User: The target is exocyst complex component 5 from a nematode: MLSTMIAQVKSVLSSEQKKADFKPEVENVSEIPLCSHACSMVCKYMNKQIDLIRDCLDGGNLEVVLTELSLRFHRAIVDNIYQFQYSSQGAMLLLCDIGEYRKVVTGLELPFVSKLFEALNALCNLLIVSPDNLASACCSGMLGDVERTVVVGFVQLRADYKTAKLNIDFQ

The starting minibinder is: SEKDEEIKEIIEEMIEELREMLEDGVPYEEVLELAEEFLEEIVDYMKSEEFSPLITRIVYLTNYIAMQYREEEEEQ

The predicted pose of the binder on its target:
């Protein structure tokens, strides 16, 4: 049951998330979407699945299943993020997507999962921060709770990583 | 409490072992398998805010390892 749901999330992300979502060509449409199309489809699907699970399960069984679903959902989102390079504009859309994903998990009232998505938001914010402020941002707030290898891995997703000659020294 | 500090030390040791395996060049598949076993062992502590920083650390490290394993398989 959960494996099928997560496989569907991964399938939607693979087929609907486009490189241009996060590294757009120069001329954009006049209206800025709330989130990427892929994000909208994933959130709609997840909310439907969560409703079905709540209708079928109760108490402790419900909490166990929703916890597992949320952890696998989080993993799928992070795996998807790693597949792209981000311009500053594209990273703003990614943060909008993360906001929508956070709404899905916030409704579950599982503080642990909410904390994981809060950390994800902080990691994705590294994709927007100006090069001059990046070293400071990498060490601030919740990012102190993240392995340095992981922080470096997110910084490397910036489209300007090589051209800006970002020099981040981690210990 | 003293019990909480022992649990934190155990989780820190899990993270260090994963870190050392990566430094030693252990194949990502093997590192990932152990990381997933560690997550299963600590699931009962995930609800406690006391362990949240360490849980966040090992979850994201595991996600990184999984990404590296996926990239390795796609190259084959």
């Amino acid at each position: 049951m959960l494996s099928t749901m997560i496989a569907q999330v991964k399938s939607v992300l693979s087929s609907e998330q486009k490189k241009a979502d996060f590294k757009p060509e120069v001329e954009n449409v006049s209206e800025i979407p709330l989130c990427s199309h892929a994000c909208s489809m994933v959130c709609k699907y997840m909310n439907k699945q969560i409703d079905l699970i709540r209708d079928c399960l109760d108490g402790g069984n419900l909490e166990v299943v929703l916890t597992e679903l949320s952890l696998r959902f989080h993993r799928a989102i992070v795996d998807n993020i790693y597949q792209f390079q981000y311009s500053s504009q594209g990273a703003m859309l990614l943060l909008c997507d993360i906001g929508e994903y956070r709404k899905v998990v916030t409704g579950l009232e599982l503080p642990f999962v909410s904390k994981l998505f809060e950390a994800l938001n902080a990691l994705c914010n590294l994709l927007i921060v100006s090069p001059d402020n990046l070293a400071s941002a990498c060490c601030s707030g919740m990012l102190g709770d993240v392995e340095r290898t992981v922080v470096v891995g997110f910084v490397q997703l910036r489209a300007d990583y090589k051209t800006a000659k970002l020099n981040i020294d981690f210990q | 409490s003293e019990k909480d500090e022992e649990i934190k030390e155990i989780i820190e040791e899990m993270i260090e072992e994963l870190r050392e395996m990566l430094e030693d060049g252990v194949p990502y598949e093997e590192v990932l398998e152990l990381a997933e076993e560690f997550l299963e062992e600590i699931v009962d502590y995930m609800k406690s805010e006391e362990f949240s920083p360490l849980i966040t650390r090992i979850v994201y490290l595991t996600n990184y390892i999984a990404m590296q394993y996926r990239e390795e398989e796609e190259e084959q």

Where do they meet?

Advisor: The binder's third helix lies across a largely helical site, where target Leu116, Leu120 and Leu123 form a hydrophobic patch, with charged Arg75, Asp145 and Glu147 also taking part. All structures and effects here are computed predictions, untested by experiment.

User: What comes of glutamate in place of binder Arg57 and valine in place of Tyr60?

Advisor: The calculation strongly disfavors this candidate and finds no reliable binding mode. Arg57 pairs with target Glu147, and Tyr60 lies against the leucine patch. Charge repulsion and loss of the ring could both contribute.

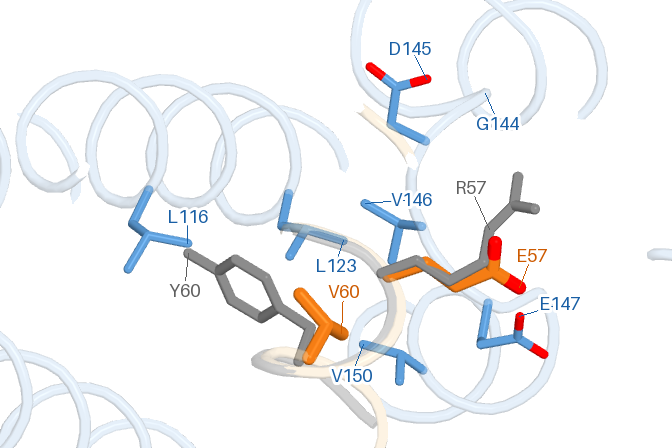
Glutamate and valine (orange) in place of Arg57 and Tyr60 (gray), overlaid on the earlier pose near target Leu116 and Glu147 (blue). The close-ups each come from a single predicted structure, whose polar contacts are dashed; some don't hold up in repeat predictions, and the text doesn't count them.

User: And alanine in place of Pro53, with phenylalanine in place of Tyr60?

Advisor: Predicted affinity is about unchanged, so the starting design stays. Ala53 still meets target Asp145. Phe60 keeps the ring's packing but lacks its hydrogen bonds to target His74 and nearby backbone, suggesting the hydroxyl is dispensable here.

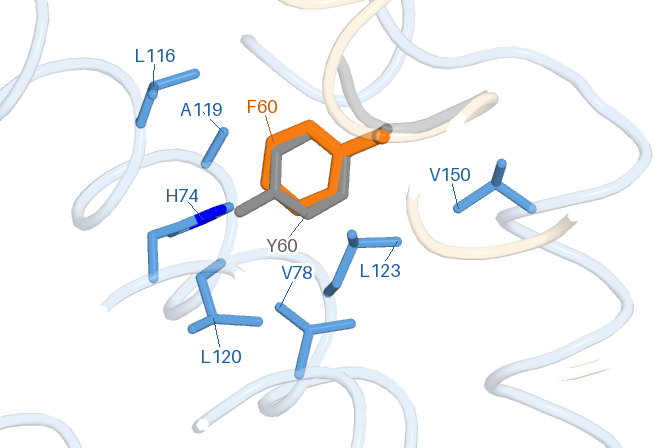
Phenylalanine in place of Tyr60, near target His74, Leu120 and Leu123.

User: Aspartate in place of Leu39 and tryptophan in place of Ala66?

Advisor: These are expected to reduce affinity. Asp39 gains a salt bridge to target Arg75, but binder Asn63 loses its hydrogen bond there, and binder Lys47 its bridge to target Glu63. The bulky tryptophan only grazes the surface.

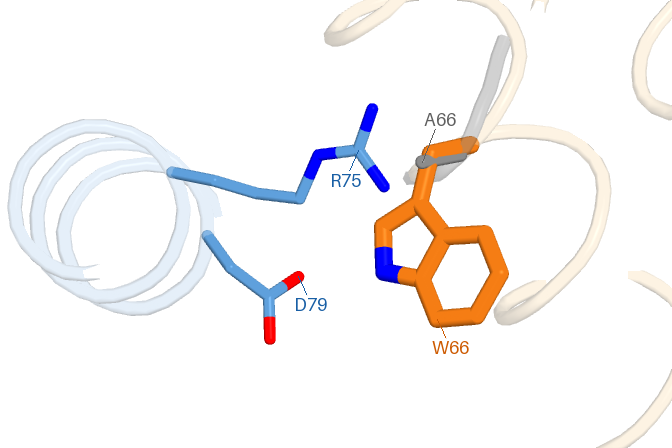
Tryptophan in place of Ala66, near target Arg75 and Asp79.

User: How about tyrosine in place of Lys47 and valine in place of Ala66?

Advisor: Predicted affinity is much lower. Tyr47 rests against target Pro111 and Ser114, giving up the salt bridge to Glu63, while Val66 makes little contact. Binder Asn63 again loses its bond to target Arg75.

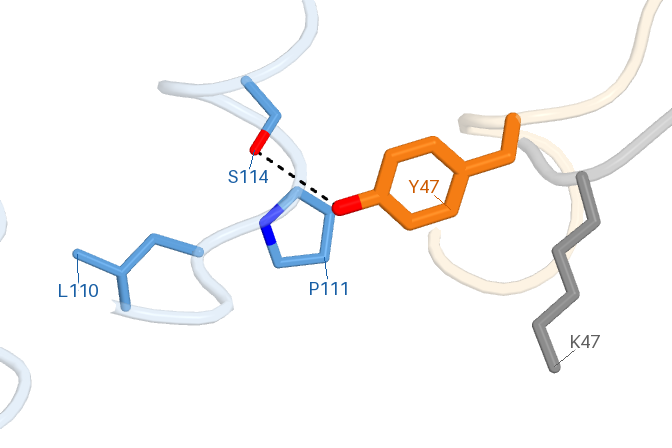
Tyrosine in place of Lys47, near target Pro111 and Ser114, with the old binder overlaid on the new pose.

User: Lysine in place of Ile55 and leucine in place of Ala66?

Advisor: The pair is strongly disfavored by the calculation, with no dependable placement on the target. Neither original residue makes much contact, so the contacts do not explain this.

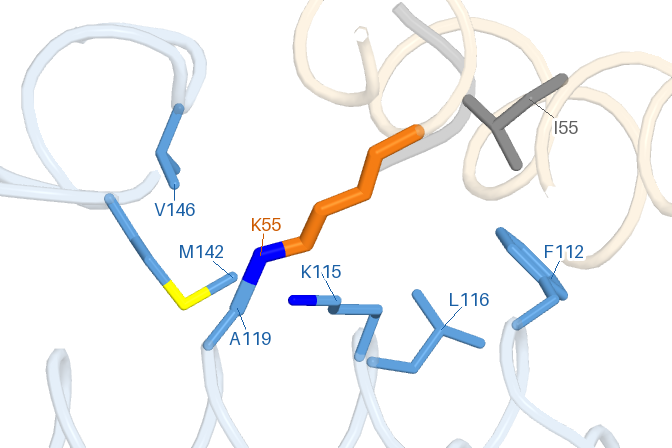
Lysine in place of Ile55, with target Phe112, Lys115 and Leu116.

User: What about tyrosine in place of Leu61 and histidine in place of Met67?

Advisor: Together they are expected to enhance affinity, and this becomes the best design so far. Like their predecessors, Tyr61 lies against target Glu147 and His67 against target Tyr82. Polar rings may suit these partners better, though neither mutation can be credited alone.

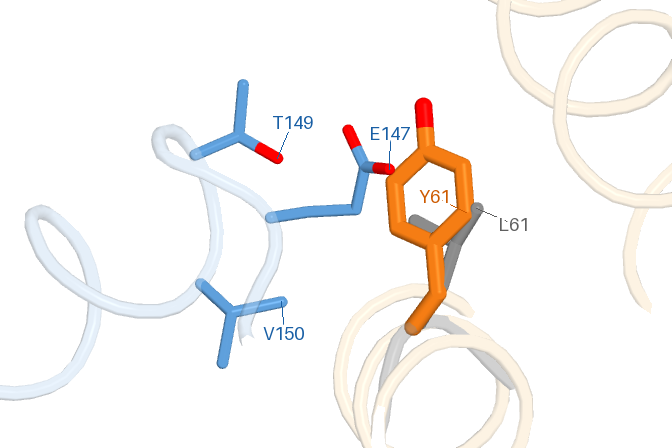
Tyrosine in place of Leu61, near target Glu147, Thr149 and Val150.

User: From there, leucine in place of Arg57 and glutamate in place of Arg70?

Advisor: Predicted affinity is far lower. Leu57 still touches target Asp145 but loses the Glu147 salt bridge and the hydrogen bond to Gly144. Glu70 gives up a bridge to target Asp79. Removing positive charge beside these acids is a likely cause.

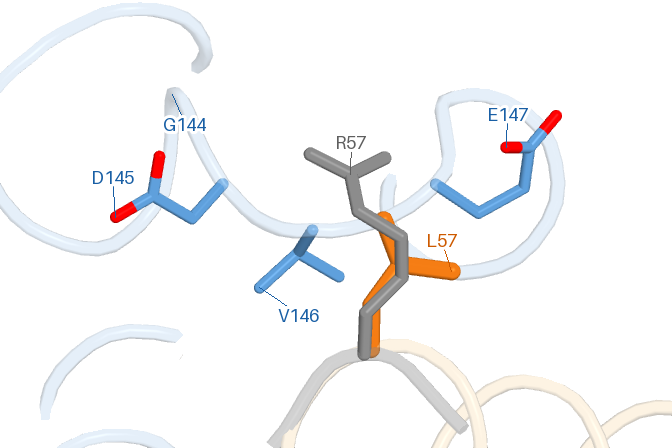
Leucine in place of Arg57, near target Gly144, Asp145 and Glu147.

User: Lysine in place of Pro53 and histidine in place of Tyr64?

Advisor: This is expected to reduce affinity sharply. Both keep their target partners, Asp145 for Lys53 and Thr149 and Val150 for His64. However, binder Arg57 loses its bond to target Gly144 and its packing against Glu147, so the cost may be indirect.

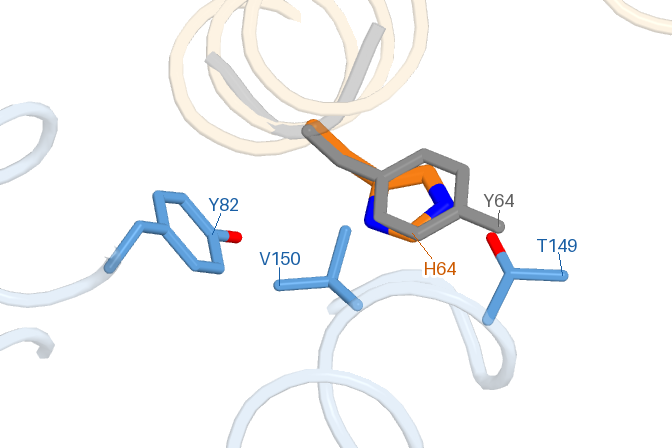
Histidine in place of Tyr64, near target Tyr82, Thr149 and Val150.

User: And tyrosine in place of Glu36, with isoleucine in place of Met46?

Advisor: The calculation has no real preference, so neither is kept. Tyr36 trades a salt bridge with target Arg75 for packing against it, and Ile46 preserves the hydrophobic contact with target Leu71 and Phe112.

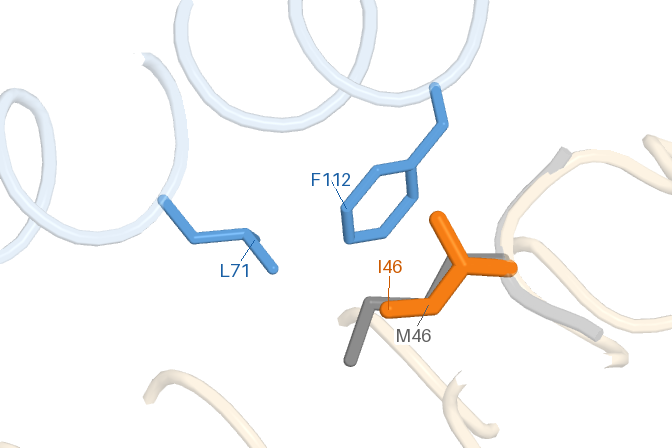
Isoleucine in place of Met46, near target Leu71 and Phe112.

User: What of isoleucine in place of Thr56 and histidine in place of Tyr60?

Advisor: Predicted affinity is higher, and both join the best design so far. Ile56 settles against target Asp145, which threonine only brushes. His60 keeps hydrogen bonds to target His74 and the Leu116 backbone, while giving up Ala119 packing and the Leu120 backbone bond. Binder Asn63 gains a bond to target His74. The smaller ring may let its neighbors fit better, but the mutations' shares are unresolved.

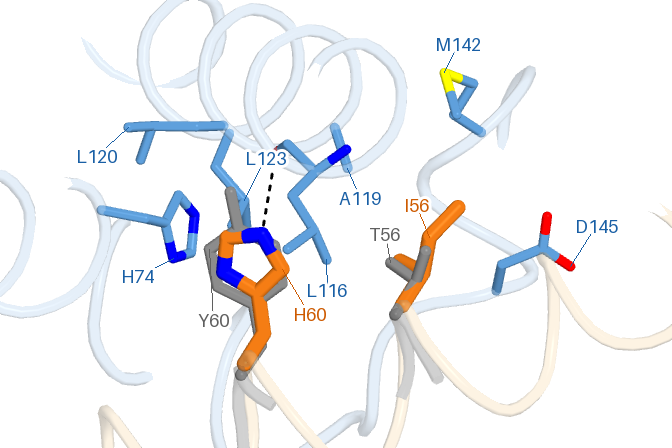
Isoleucine and histidine in place of Thr56 and Tyr60, near target His74, Leu116 and Asp145.

User: Serine in place of Pro53 and leucine in place of Asn63?

Advisor: Expected affinity holds about level, and neither is adopted. Ser53 adds hydrogen bonds to target Lys115 and Asp145, while Leu63 loses those to target His74 and Arg75 but packs against Arg75 and Val78. Gains and losses may cancel.

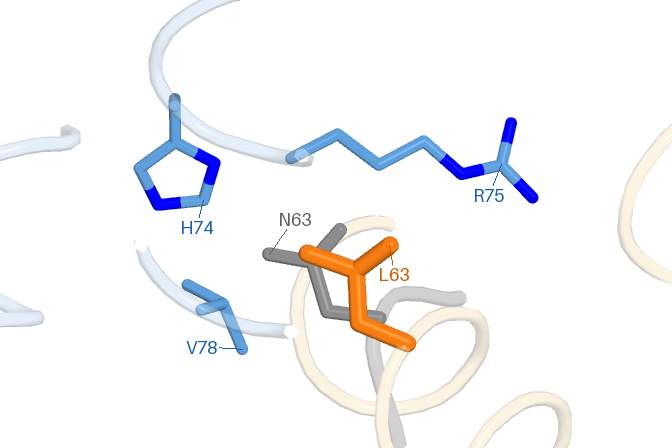
Leucine in place of Asn63, near target His74, Arg75 and Val78.

User: Valine in place of Met46 and phenylalanine in place of Tyr61?

Advisor: Predicted affinity is essentially the same, so the design stays. The shorter Val46 loses target Leu71 but keeps Phe112, which other binder residues now also reach. Phe61 still meets target Glu147 without a hydroxyl.

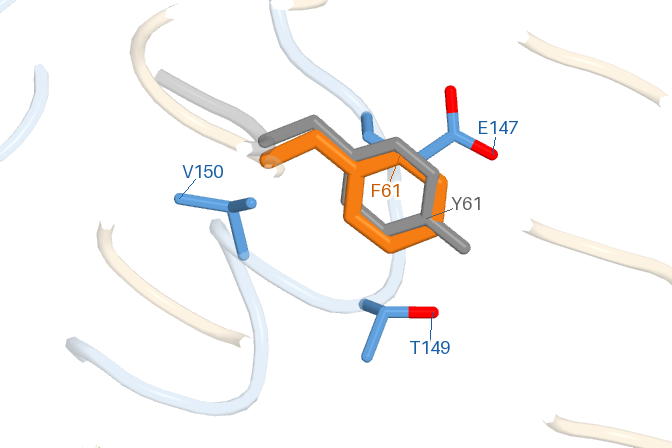
Phenylalanine in place of Tyr61, near target Glu147, Thr149 and Val150.

User: How about asparagine in place of Arg19 and glutamine in place of Ile56?

Advisor: The calculation heavily disfavors them and yields no trustworthy complex. Arg19 normally pairs with target Glu147, and Ile56 rests on target Asp145. Neutral asparagine cannot supply that salt bridge, though either mutation could be responsible.

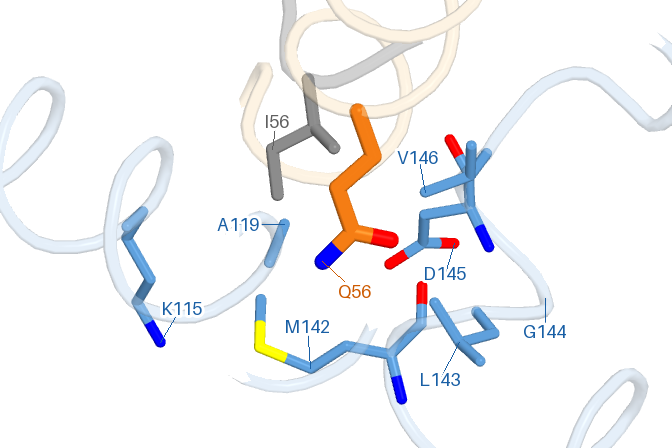
Glutamine in place of Ile56, overlaid on the earlier pose near target Met142 and Asp145.

User: Methionine in place of Ile15 and proline in place of Tyr64?

Advisor: A large reduction in affinity is expected, and the binder's placement becomes uncertain. Ile15 hardly reaches the target, whereas Tyr64 covers target Thr149 and Val150. Proline removes that aromatic surface and may distort the third helix.

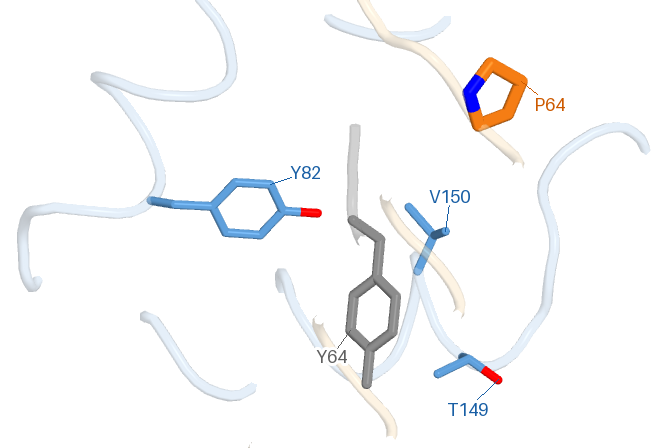
Proline in place of Tyr64, overlaid on the earlier pose near target Thr149 and Val150.

User: And tyrosine in place of Arg19, with phenylalanine in place of Tyr61?

Advisor: This candidate has lower predicted affinity. Tyr19 exchanges the salt bridge to target Glu147 for a hydrogen bond to Thr149, and binder Arg57 loses its bond to target Gly144. Phe61 keeps its contact and is tolerated alongside Val46, so suspicion falls on losing Arg19, without proof.

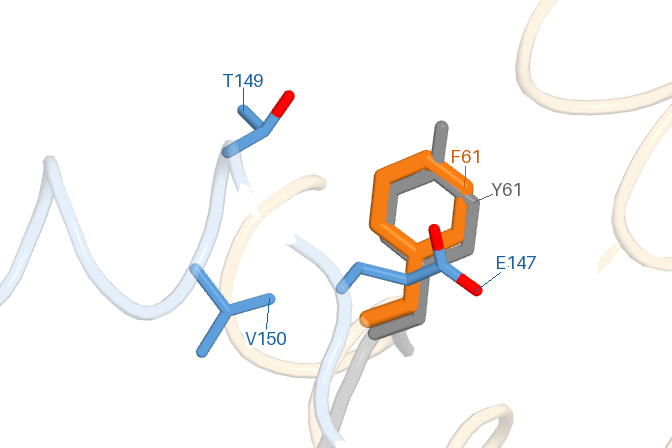
Phenylalanine in place of Tyr61, with target Glu147 and Thr149.

User: Lysine in place of Arg19 and isoleucine in place of Arg57?

Advisor: They are strongly disfavored by the calculation. Lys19 preserves its salt bridge to target Glu147, but Ile57 retains only packing against target Asp145. Losing the polar contacts of binder Arg57 seems the likelier cause.

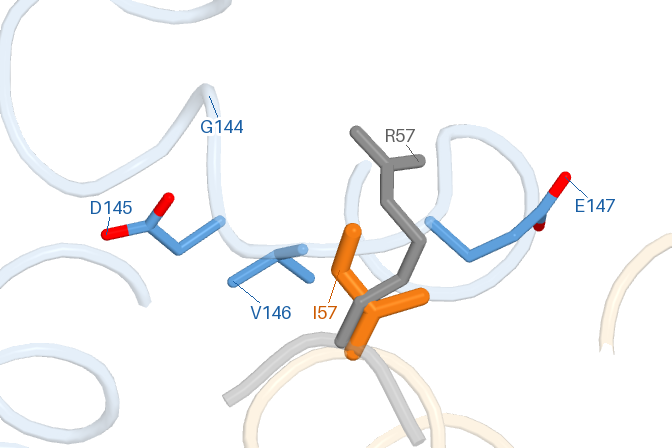
Isoleucine in place of Arg57, near target Gly144, Asp145 and Glu147.

User: Lysine in place of Ile55 and asparagine in place of Arg57?

Advisor: Predicted affinity drops steeply. Lys55 gains contact with target Phe112. Asn57 bonds to the backbone of target Glu147, but the salt bridge and the bonds to Gly144 and Asp145 are gone. Polarity without length and charge may be insufficient, although Lys55 also appears in another strongly disfavored candidate.

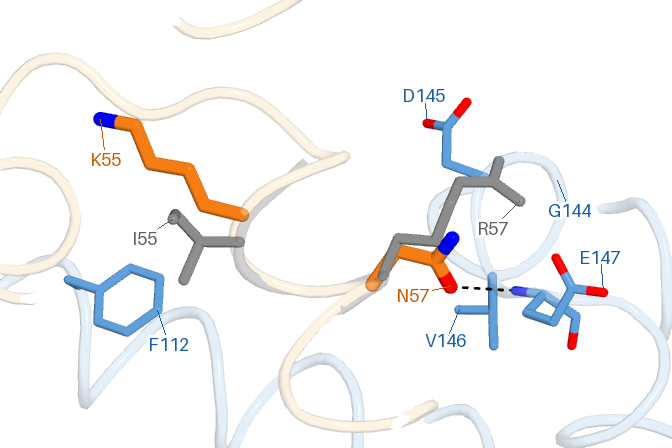
Lysine and asparagine in place of Ile55 and Arg57, near target Phe112, Asp145 and Glu147.

User: Which design comes out best, and what does this target want?

Advisor: The calculation favors the one combining isoleucine in place of Thr56, histidine in place of Tyr60, tyrosine in place of Leu61 and histidine in place of Met67: SEKDEEIKEIIEEMIEELREMLEDGVPYEEVLELAEEFLEEIVDYMKSEEFSPLIIRIVHYTNYIAHQYREEEEEQ

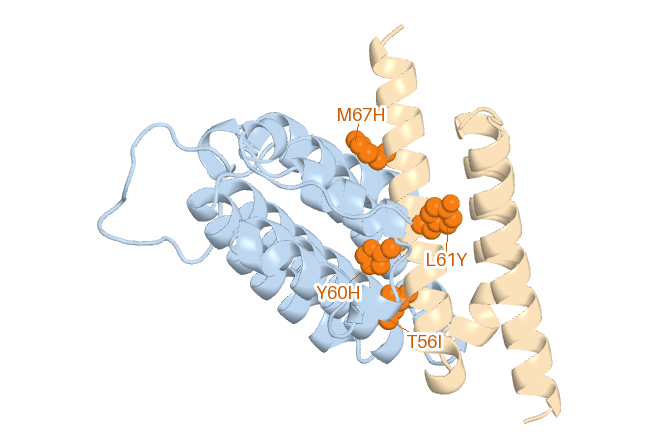
The final complex, with the target pale blue, the binder pale orange and the mutated side chains as orange spheres.

Because the mutations come in pairs, preferences at single positions are inferences. The predictions favor positive charge facing target Glu147, from binder Arg19 and especially Arg57, which also hydrogen-bonds to the target backbone. At binder position 60 they favor a ring against target His74 and the leucine patch, with histidine alongside Ile56 doing best. Binder Tyr61, Tyr64 and His67 extend the interface over target Glu147, Thr149, Val150 and Tyr82.

There is latitude at binder position 46 among hydrophobic side chains, and at 36 and 63, where packing can apparently replace polar bonds. The predictions argue against replacing binder Arg57, removing the charges of Arg19, Lys47 or Arg70, or introducing valine at 60, proline or histidine at 64, lysine at 55, or larger hydrophobic residues in place of Ala66.